The target is phosphoribosylglycinamide formyltransferase from Burkholderia.

Target sequence: MKKIAFLFSGRGSLIGSVVEGIGRSSVPAEIALVITNNKAFPAENGSLAGRFPVSRVLHSDFADRESFEAEISRQLDANDIDLIVLGGFRRIFSPAFVDKYGSRTINTHPSILPAFPGDGAQRRALEAGVKVTGATVHFINNEVDAGPIIDQGVVRIAPGMTEQALKEAIIKVEEVIIADAVTNILEDRIAVRDGIVRVVQ

Starting minibinder sequence: MDFDDGYEYIDVHEDIITFVLKDGRHVSLDPLEYEEMLAAMGGSPRAIFEVVKEAFEDGLDDFQVIRLLTDIVREFEAQ

Structure prediction before any mutation:
Amino acid sequence: MKKIAFLFSGRGSLIGSVVEGIGRSSVPAEIALVITNNKAFPAENGSLAGRFPVSRVLHSDFADRESFEAEISRQLDANDIDLIVLGGFRRIFSPAFVDKYGSRTINTHPSILPAFPGDGAQRRALEAGVKVTGATVHFINNEVDAGPIIDQGVVRIAPGMTEQALKEAIIKVEEVIIADAVTNILEDRIAVRDGIVRVVQ
Amino acid sequence: MDFDDGYEYIDVHEDIITFVLKDGRHVSLDPLEYEEMLAAMGGSPRAIFEVVKEAFEDGLDDFQVIRLLTDIVREFEAQ
Repeated sequence: MKKIAFLFSGRGSLIGSVVEGIGRSSVPAEIALVITNNKAFPAENGSLAGRFPVSRVLHSDFADRESFEAEISRQLDANDIDLIVLGGFRRIFSPAFVDKYGSRTINTHPSILPAFPGDGAQRRALEAGVKVTGATVHFINNEVDAGPIIDQGVVRIAPGMTEQALKEAIIKVEEVIIADAVTNILEDRIAVRDGIVRVVQ
Repeated sequence: MDFDDGYEYIDVHEDIITFVLKDGRHVSLDPLEYEEMLAAMGGSPRAIFEVVKEAFEDGLDDFQVIRLLTDIVREFEAQ
């Protein structure tokens, strides 16, 4: 039984994509841990999607990044987590965390990386006048938005498309590529060499 | 909300409020944290932004900036 952790800062809506990826996989898996740093969730007995108990780990409760990450690490290790999915988690992890977990941690970014790394990617794509953008799912490394790319999905920018409409279109693409990435990782279809992901059929 | 001709701004995505600096540095708050900061800063998003900007300029990283904001809220609520 493979065990997945889902980490989020916002609404956690991408957990449904992890569920879909598990459901399509021939390898048994479960979401064994859900962590949020969102203060709007209760300290005890919170749940996501009405079915996943949520552990709240607030950065404001810790003196520094090291102690914050140590609590996350404690929970990950206590639950024997095989895959970490960052579903809109808004904290940059330290090099120590990345060294320990990076090869089994995936993140999504709302651009076709390497274009528009960092925050505000949808706005910057519109301002640059590109006609195609999208989303990227990737492993994390010690560089922001620069880890090995697992998959990408495309969004064509229509004339007059607003930033909000683009954000919504990109979320739908993220849902697809996260589900596919989870399935491929669970089925051992992902190999990484020299920073390049290769997917085996 | 835009500042500095749109090169610095406050973005809202999936209920997360992100303060984005000209050089791409940023810090994010959840809605409750943001409301607490607004109360502590006289209801001024610009005042919050200036604290964030000054903290980054002083060499703090994103986690240290969040800690600073938390301390400001804590001091305000203790009055």

Every structure and binding outcome described here comes from computation rather than experiment.

## Step 1: Glu8Asn + Val20Ile + Ile66Ala

In the starting binder, Glu8 on strand 2 has no steady target contact, Val20 on strand 3 rests against target Asp119, and Ile66 on helix 3 meets target His59. The variant is predicted to be strongly stabilizing for binding and becomes the baseline, the design on which further changes are made.

Asn8 still lacks a partner, Ile20 stays on Asp119, and Ala66 only grazes target His59 and Arg91. Binder Ile16 and Glu36 gain packing against target Arg90 and Lys39, respectively. The smaller alanine may let the binder settle more closely, but no single change can be credited.

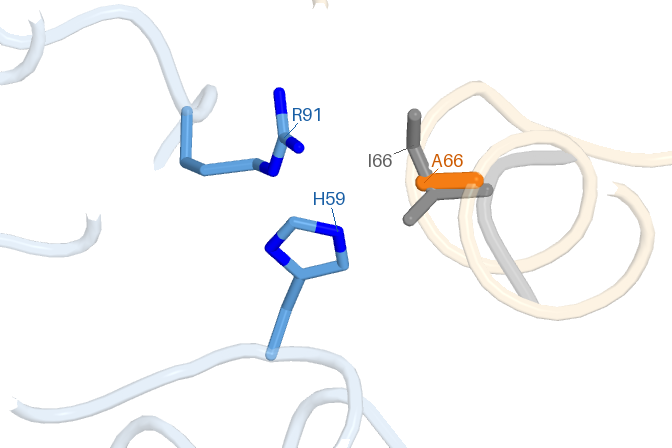
Ile66Ala beside target His59 and Arg91, with the old side chain gray, the new one orange and target residues blue. Only one of the repeated predictions is pictured each time, with dashes for its possible hydrogen bonds; only those that persist from model to model count as bonds in the text.

## Step 2: Ile16Leu + Glu36Ile + Arg67His

Binder Ile16 on strand 3 lies against target Ser9, Gly10 and Arg90. Glu36 on helix 1 forms a salt bridge with target Lys39, and Arg67 on helix 3 hydrogen-bonds to the target backbone at Ser60 and Phe62. Relative to the baseline, these changes greatly weaken the predicted association and are discarded.

No reliable bound arrangement emerges. Lost polar contacts and altered branching at position 16 could each contribute.

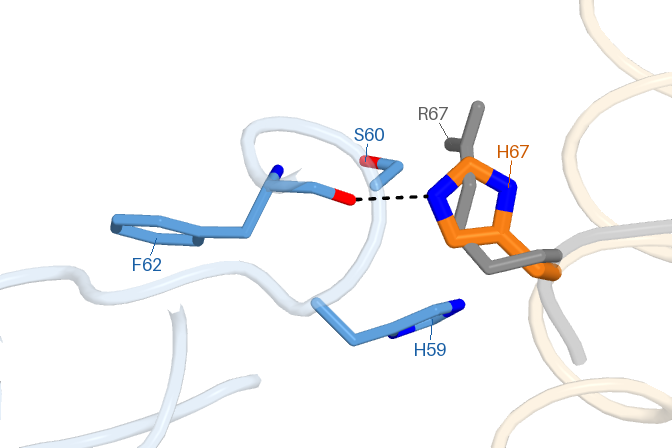
Arg67His near target His59, Ser60 and Phe62.

## Step 3: Asp30Pro + Asp62Asn

The binder's loop residue Asp30 touches target Asn38 and Lys39, hydrogen-bonding to the latter's backbone. Asp62 on helix 3 pairs with target Arg65 and touches Ile92. In predicted binding, the variant falls far below the baseline, which stands.

The binder cannot be placed confidently. Proline has no side-chain hydrogen-bond acceptor and asparagine no charge, so two anchors may be lost together.

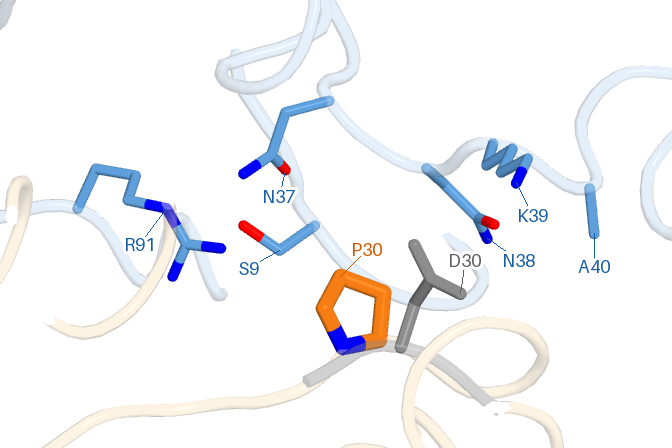
Asp30Pro near target Asn38, Lys39 and Ala40.

## Step 4: Asp11Lys + Asp30Glu + Thr70Tyr

Binder Asp11 on strand 2 bridges to target Lys167, close to the like charges of Asp119 and Glu163. Binder Asp30 holds the target's Lys39 backbone, and Thr70 on helix 3 contacts target Ser60. The combination is computed to be severely destabilizing for binding and is dropped.

The complex is too uncertain to interpret. Lysine could repel Lys167, and either of the other enlarged side chains could crowd the interface.

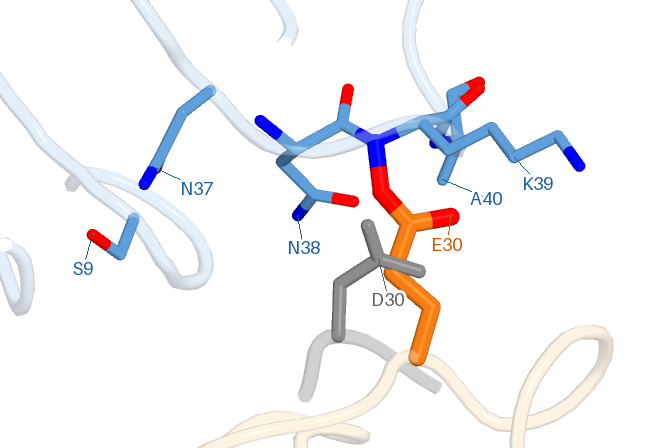
Asp30Glu near target Asn37, Asn38 and Lys39.

## Step 5: Ser28Ala + Asp30Glu

Binder Ser28 on strand 4 touches target Arg90 and bonds through its backbone to Arg91, while binder Asp30 engages target Asn38 and Lys39. The changes weaken the modelled association, so the baseline remains.

Both new residues keep these contacts, but binder Glu33 and Glu36 lose their packing against Lys39. The longer glutamate may disturb that neighbourhood, although the missing serine hydroxyl could also matter.

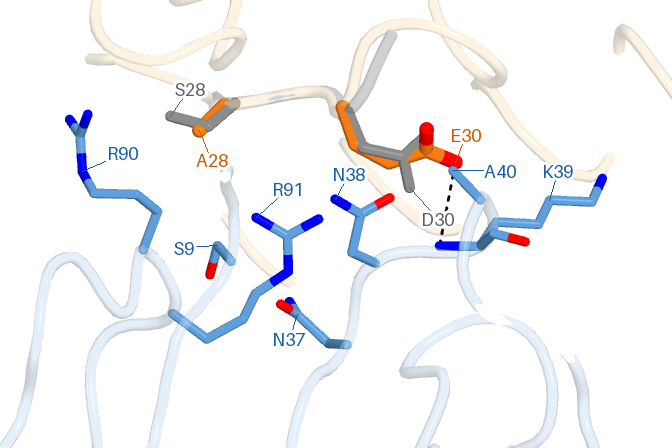
Ser28Ala + Asp30Glu with target Asn38, Lys39, Arg90 and Arg91.

## Step 6: Asp2Tyr + Gly6Pro

Binder Asp2 on strand 1 forms a salt bridge with target Arg123, which the binder's loop residue Gly6 only brushes. The pair roughly matches the baseline in predicted binding and is not adopted.

Tyr2 lies against Arg123 and hydrogen-bonds to it, and the Pro6 backbone also bonds to it. These contacts seem to compensate for the lost charge pair.

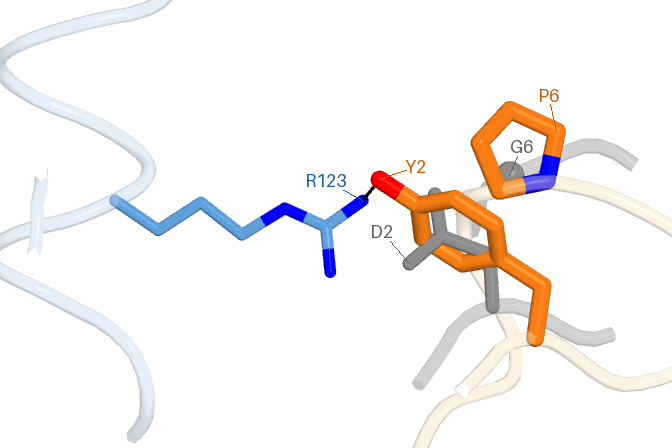
Asp2Tyr + Gly6Pro beside target Arg123.

## Step 7: Ser28Met + Asp61Glu

Binder Ser28 sits against target Arg90 and Arg91, and the loop residue Asp61 pairs with target Arg65. The predicted effect on binding is strongly destabilizing, and neither change is kept.

No dependable binding geometry is found. Since glutamate preserves the charge, crowding by methionine is a plausible cause, though it is not tested alone.

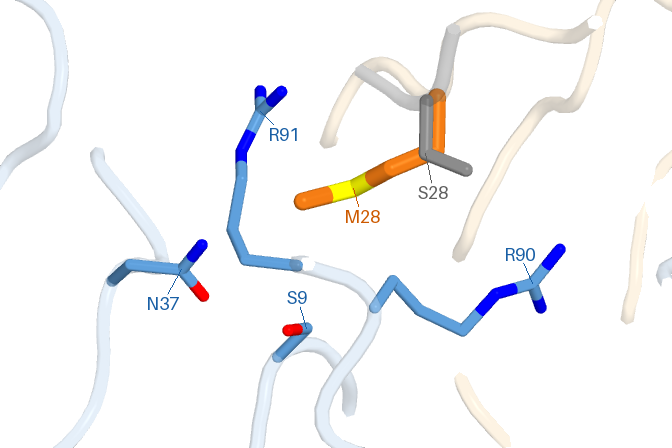
Ser28Met among target Ser9, Asn37, Arg90 and Arg91.

## Step 8: Glu33Gln + Arg67Ser + Arg74Lys

Binder Glu33 on helix 1 touches target Lys39 and hydrogen-bonds to His59. From helix 3, Arg67 and Arg74 both bond to the target backbone at Ser60, and Arg67 also at Phe62. The changes sharply weaken the expected association and are set aside.

Gln33 retains only Lys39, while Ser67 and Lys74 scarcely reach the target. New hydrogen bonds from binder Asp62 and Ala66 apparently fail to compensate. Arginine's reach and multiple donors may suit this stretch of backbone.

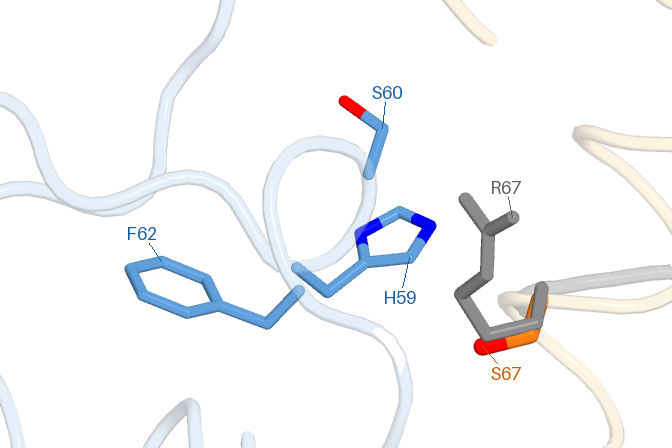
Arg67Ser near target His59, Ser60 and Phe62.

## Step 9: Tyr9Leu + Ile16Tyr

Binder Tyr9 on strand 2 leans on target Arg123, and Ile16 fits against target Ser9, Gly10 and Arg90. The variant is predicted to underperform the baseline by a wide margin and is discarded.

Leu9 hardly meets Arg123, and Tyr16 keeps only Arg90. Binder Asp15 gains target Gly10, but binder residues 12 to 14 lose contacts with target Lys167, Ile171 and Ser13. The bulky ring may displace this neighbouring segment.

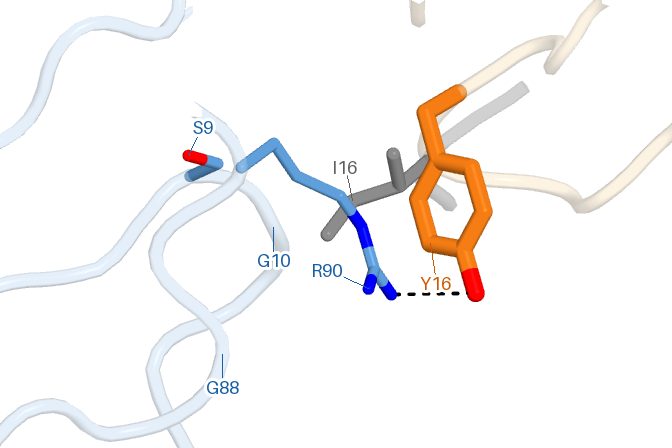
Ile16Tyr among target Ser9, Gly10, Gly88 and Arg90.

## Step 10: Tyr7Lys + Met41Ala

Neither Tyr7 on the binder's strand 2 nor Met41 on helix 1 contacts the target steadily. The pair is computed to be stabilizing for binding and enters the baseline.

The new residues also lack steady contacts, and binder Glu36 loses its packing against target Lys39. The contacts do not explain the gain.

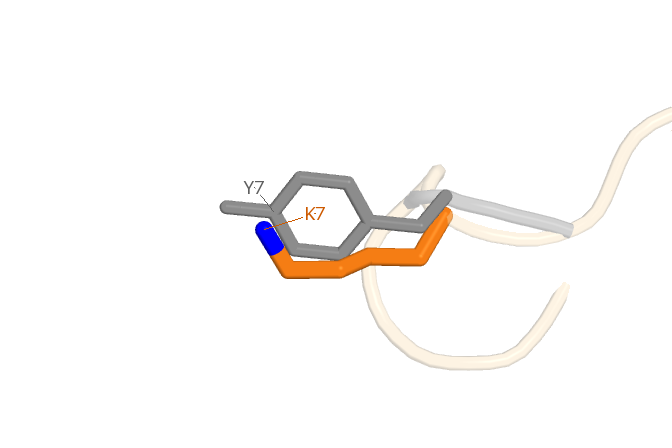
Tyr7Lys, with no target residue close enough to be drawn.

## Step 11: His26Ser + Leu32Ile

Binder His26 on strand 4 rests on target Asp119, and Leu32 on helix 1 on target Lys39. The changes strengthen the predicted association, and both are carried forward.

Ser26 adds a hydrogen bond to Asp119, which binder Thr18 now also touches. Ile32 reaches target Ala40 as well as Lys39, although binder Glu33 loses its packing there. A small hydroxyl donor plausibly suits the carboxylate, but the benefit could come from either change.

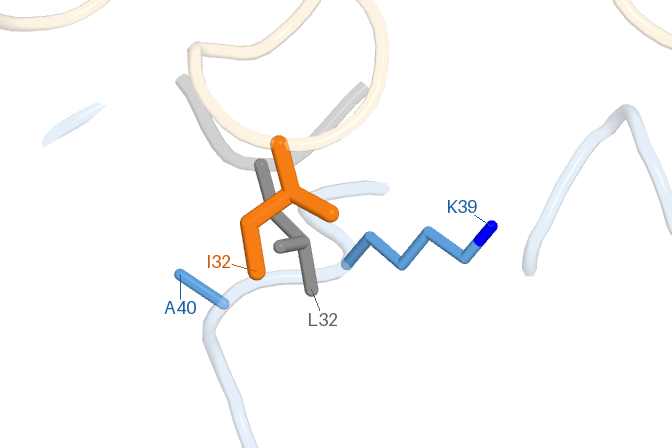
Leu32Ile beside target Lys39 and Ala40.

## Step 12: Asp11Tyr + Phe63Asp + Arg67His

Binder Asp11 pairs with target Lys167, and Arg67 bonds to the target's Ser60 backbone. Phe63 on helix 3 nestles among target His59, Asp64, Arg65 and Phe68. In modelled binding, the variant trails far behind the baseline, which is retained.

Its placement is uncertain. Besides threatening two polar contacts, the changes replace an aromatic ring with a carboxylate that Asp64 would probably repel.

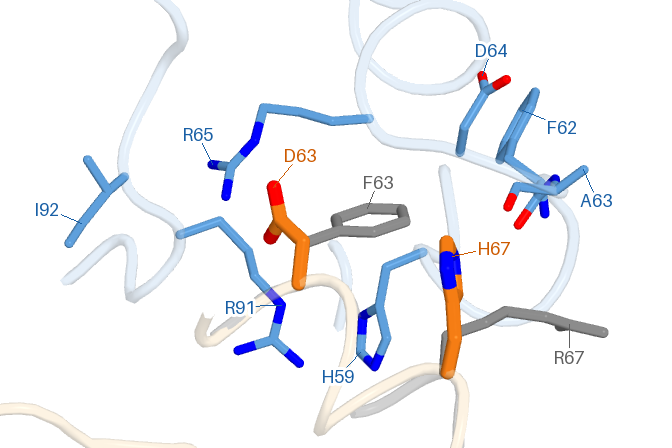
Phe63Asp + Arg67His laid onto the earlier design's pose, near target His59, Asp64 and Arg65.

## Step 13: His13Tyr + Asp61Tyr + Phe63Gln

Binder His13 on strand 2 contacts target Lys167 and Ile171. Asp61 bridges to target Arg65, part of the patch that binder Phe63 covers. The set is predicted to be heavily destabilizing for binding and is dropped.

Tyr13 keeps its contacts and adds a hydrogen bond to target Glu174, but Tyr61 disengages and Gln63 touches only Arg65. Binder Gly6, Asp62 and Arg67 also lose polar contacts. Loosening around helix 3 probably outweighs the added bond.

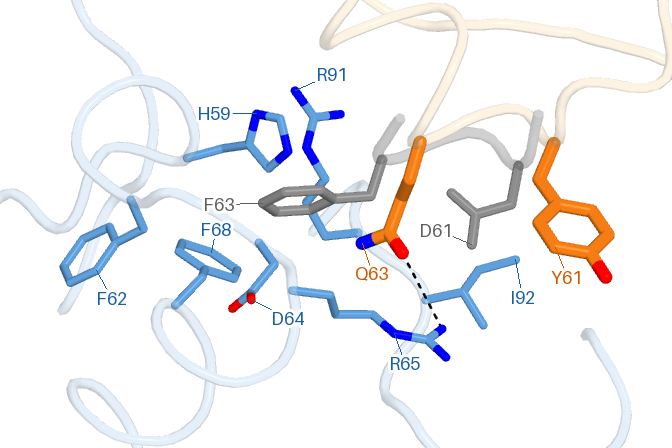
Asp61Tyr + Phe63Gln near target His59, Asp64, Arg65 and Phe68.

## Step 14: Val12Arg + Phe63Trp + Ala66His

Binder Val12 on strand 2 bonds through its backbone to target Lys167, Phe63 covers the patch around target Phe68, and Ala66 skims target His59 and Arg91. The changes weaken the computed association and are not kept.

Arg12 preserves the backbone bond, Trp63 additionally reaches Arg91, and His66 hydrogen-bonds to His59 and Arg91. However, binder Ser28, Glu33 and Asp62 lose their bonds to Arg91, His59 and Arg65, respectively. The larger residues appear to compete for partners that are already engaged.

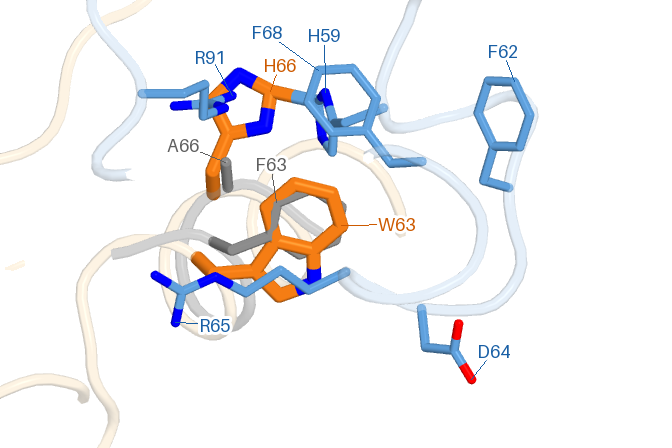
Phe63Trp + Ala66His near target His59, Arg65, Phe68 and Arg91.

## Step 15: Thr18Leu + Glu33Lys

Binder Thr18 on strand 3 hydrogen-bonds to target Arg90 and touches Asp119, while Glu33 bonds to target His59. The pair is predicted to underperform the baseline greatly and is discarded.

Leu18 merely rests against Arg90, and Lys33 only grazes target Lys39. Contacts elsewhere rearrange, with target Arg123 switching from binder Asp2 to Asp4. The likely costs are the two lost hydrogen bonds and a positive charge brought near Lys39.

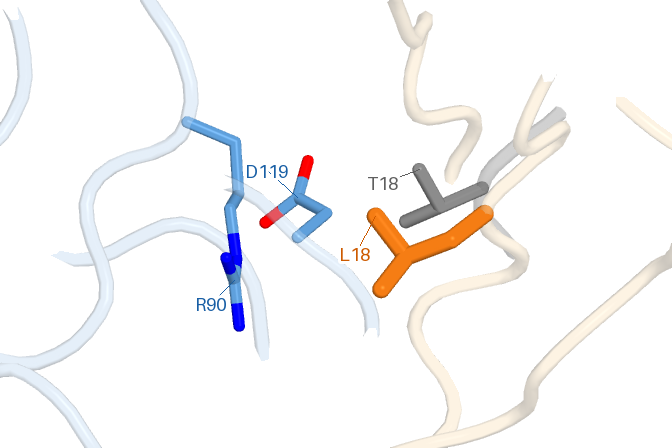
Thr18Leu beside target Arg90 and Asp119.

## The resulting design

The best design carries Tyr7Lys + Glu8Asn + Val20Ile + His26Ser + Leu32Ile + Met41Ala + Ile66Ala, from steps 1, 10 and 11. It is predicted to bind far better than the start, with a confidently modelled interface.

Final sequence: MDFDDGKNYIDVHEDIITFILKDGRSVSLDPIEYEEMLAAAGGSPRAIFEVVKEAFEDGLDDFQVARLLTDIVREFEAQ

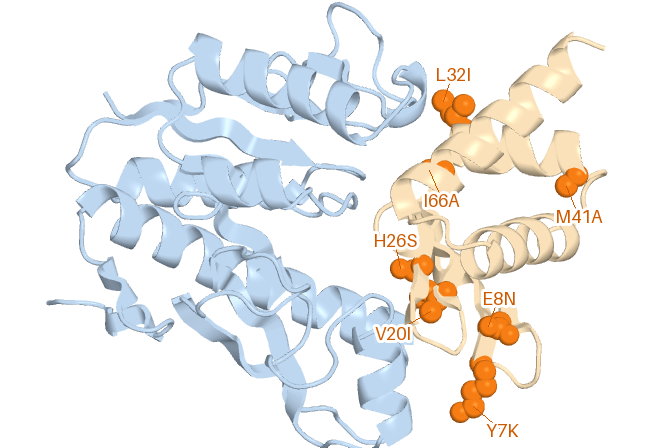
The final complex, with the target pale blue, the binder pale orange and side chains that differ from the start as orange spheres.

The predictions favor acidic binder residues facing the target's basic ones: Asp2 to Arg123, Asp11 to Lys167, Glu14 and Asp15 to Arg11, Glu36 to Lys39, and Asp61 and Asp62 to Arg65. On the binder's strands 3 and 4 they favor compact side chains, with Ile16 against target Ser9 and Gly10, and Thr18, Ile20, Ser26 and Ser28 around target Arg90 and Asp119. Binder Asp30 and Ile32 suit the target's Lys39 loop, and Glu33 offers a hydrogen-bond partner to target His59. On helix 3, the preferred arrangement is an aromatic Phe63, a small Ala66, and arginines at 67 and 74 that reach the target's Ser60 backbone.

Because the changes come in groups, these individual preferences remain inferences. Taken together, the predictions disfavor bulk at binder positions 16 and 28, replacement of Asp30 or Arg67, charge reversal at 11 or 33, a polar residue at 63, and larger side chains that gain contacts at the expense of existing bonds.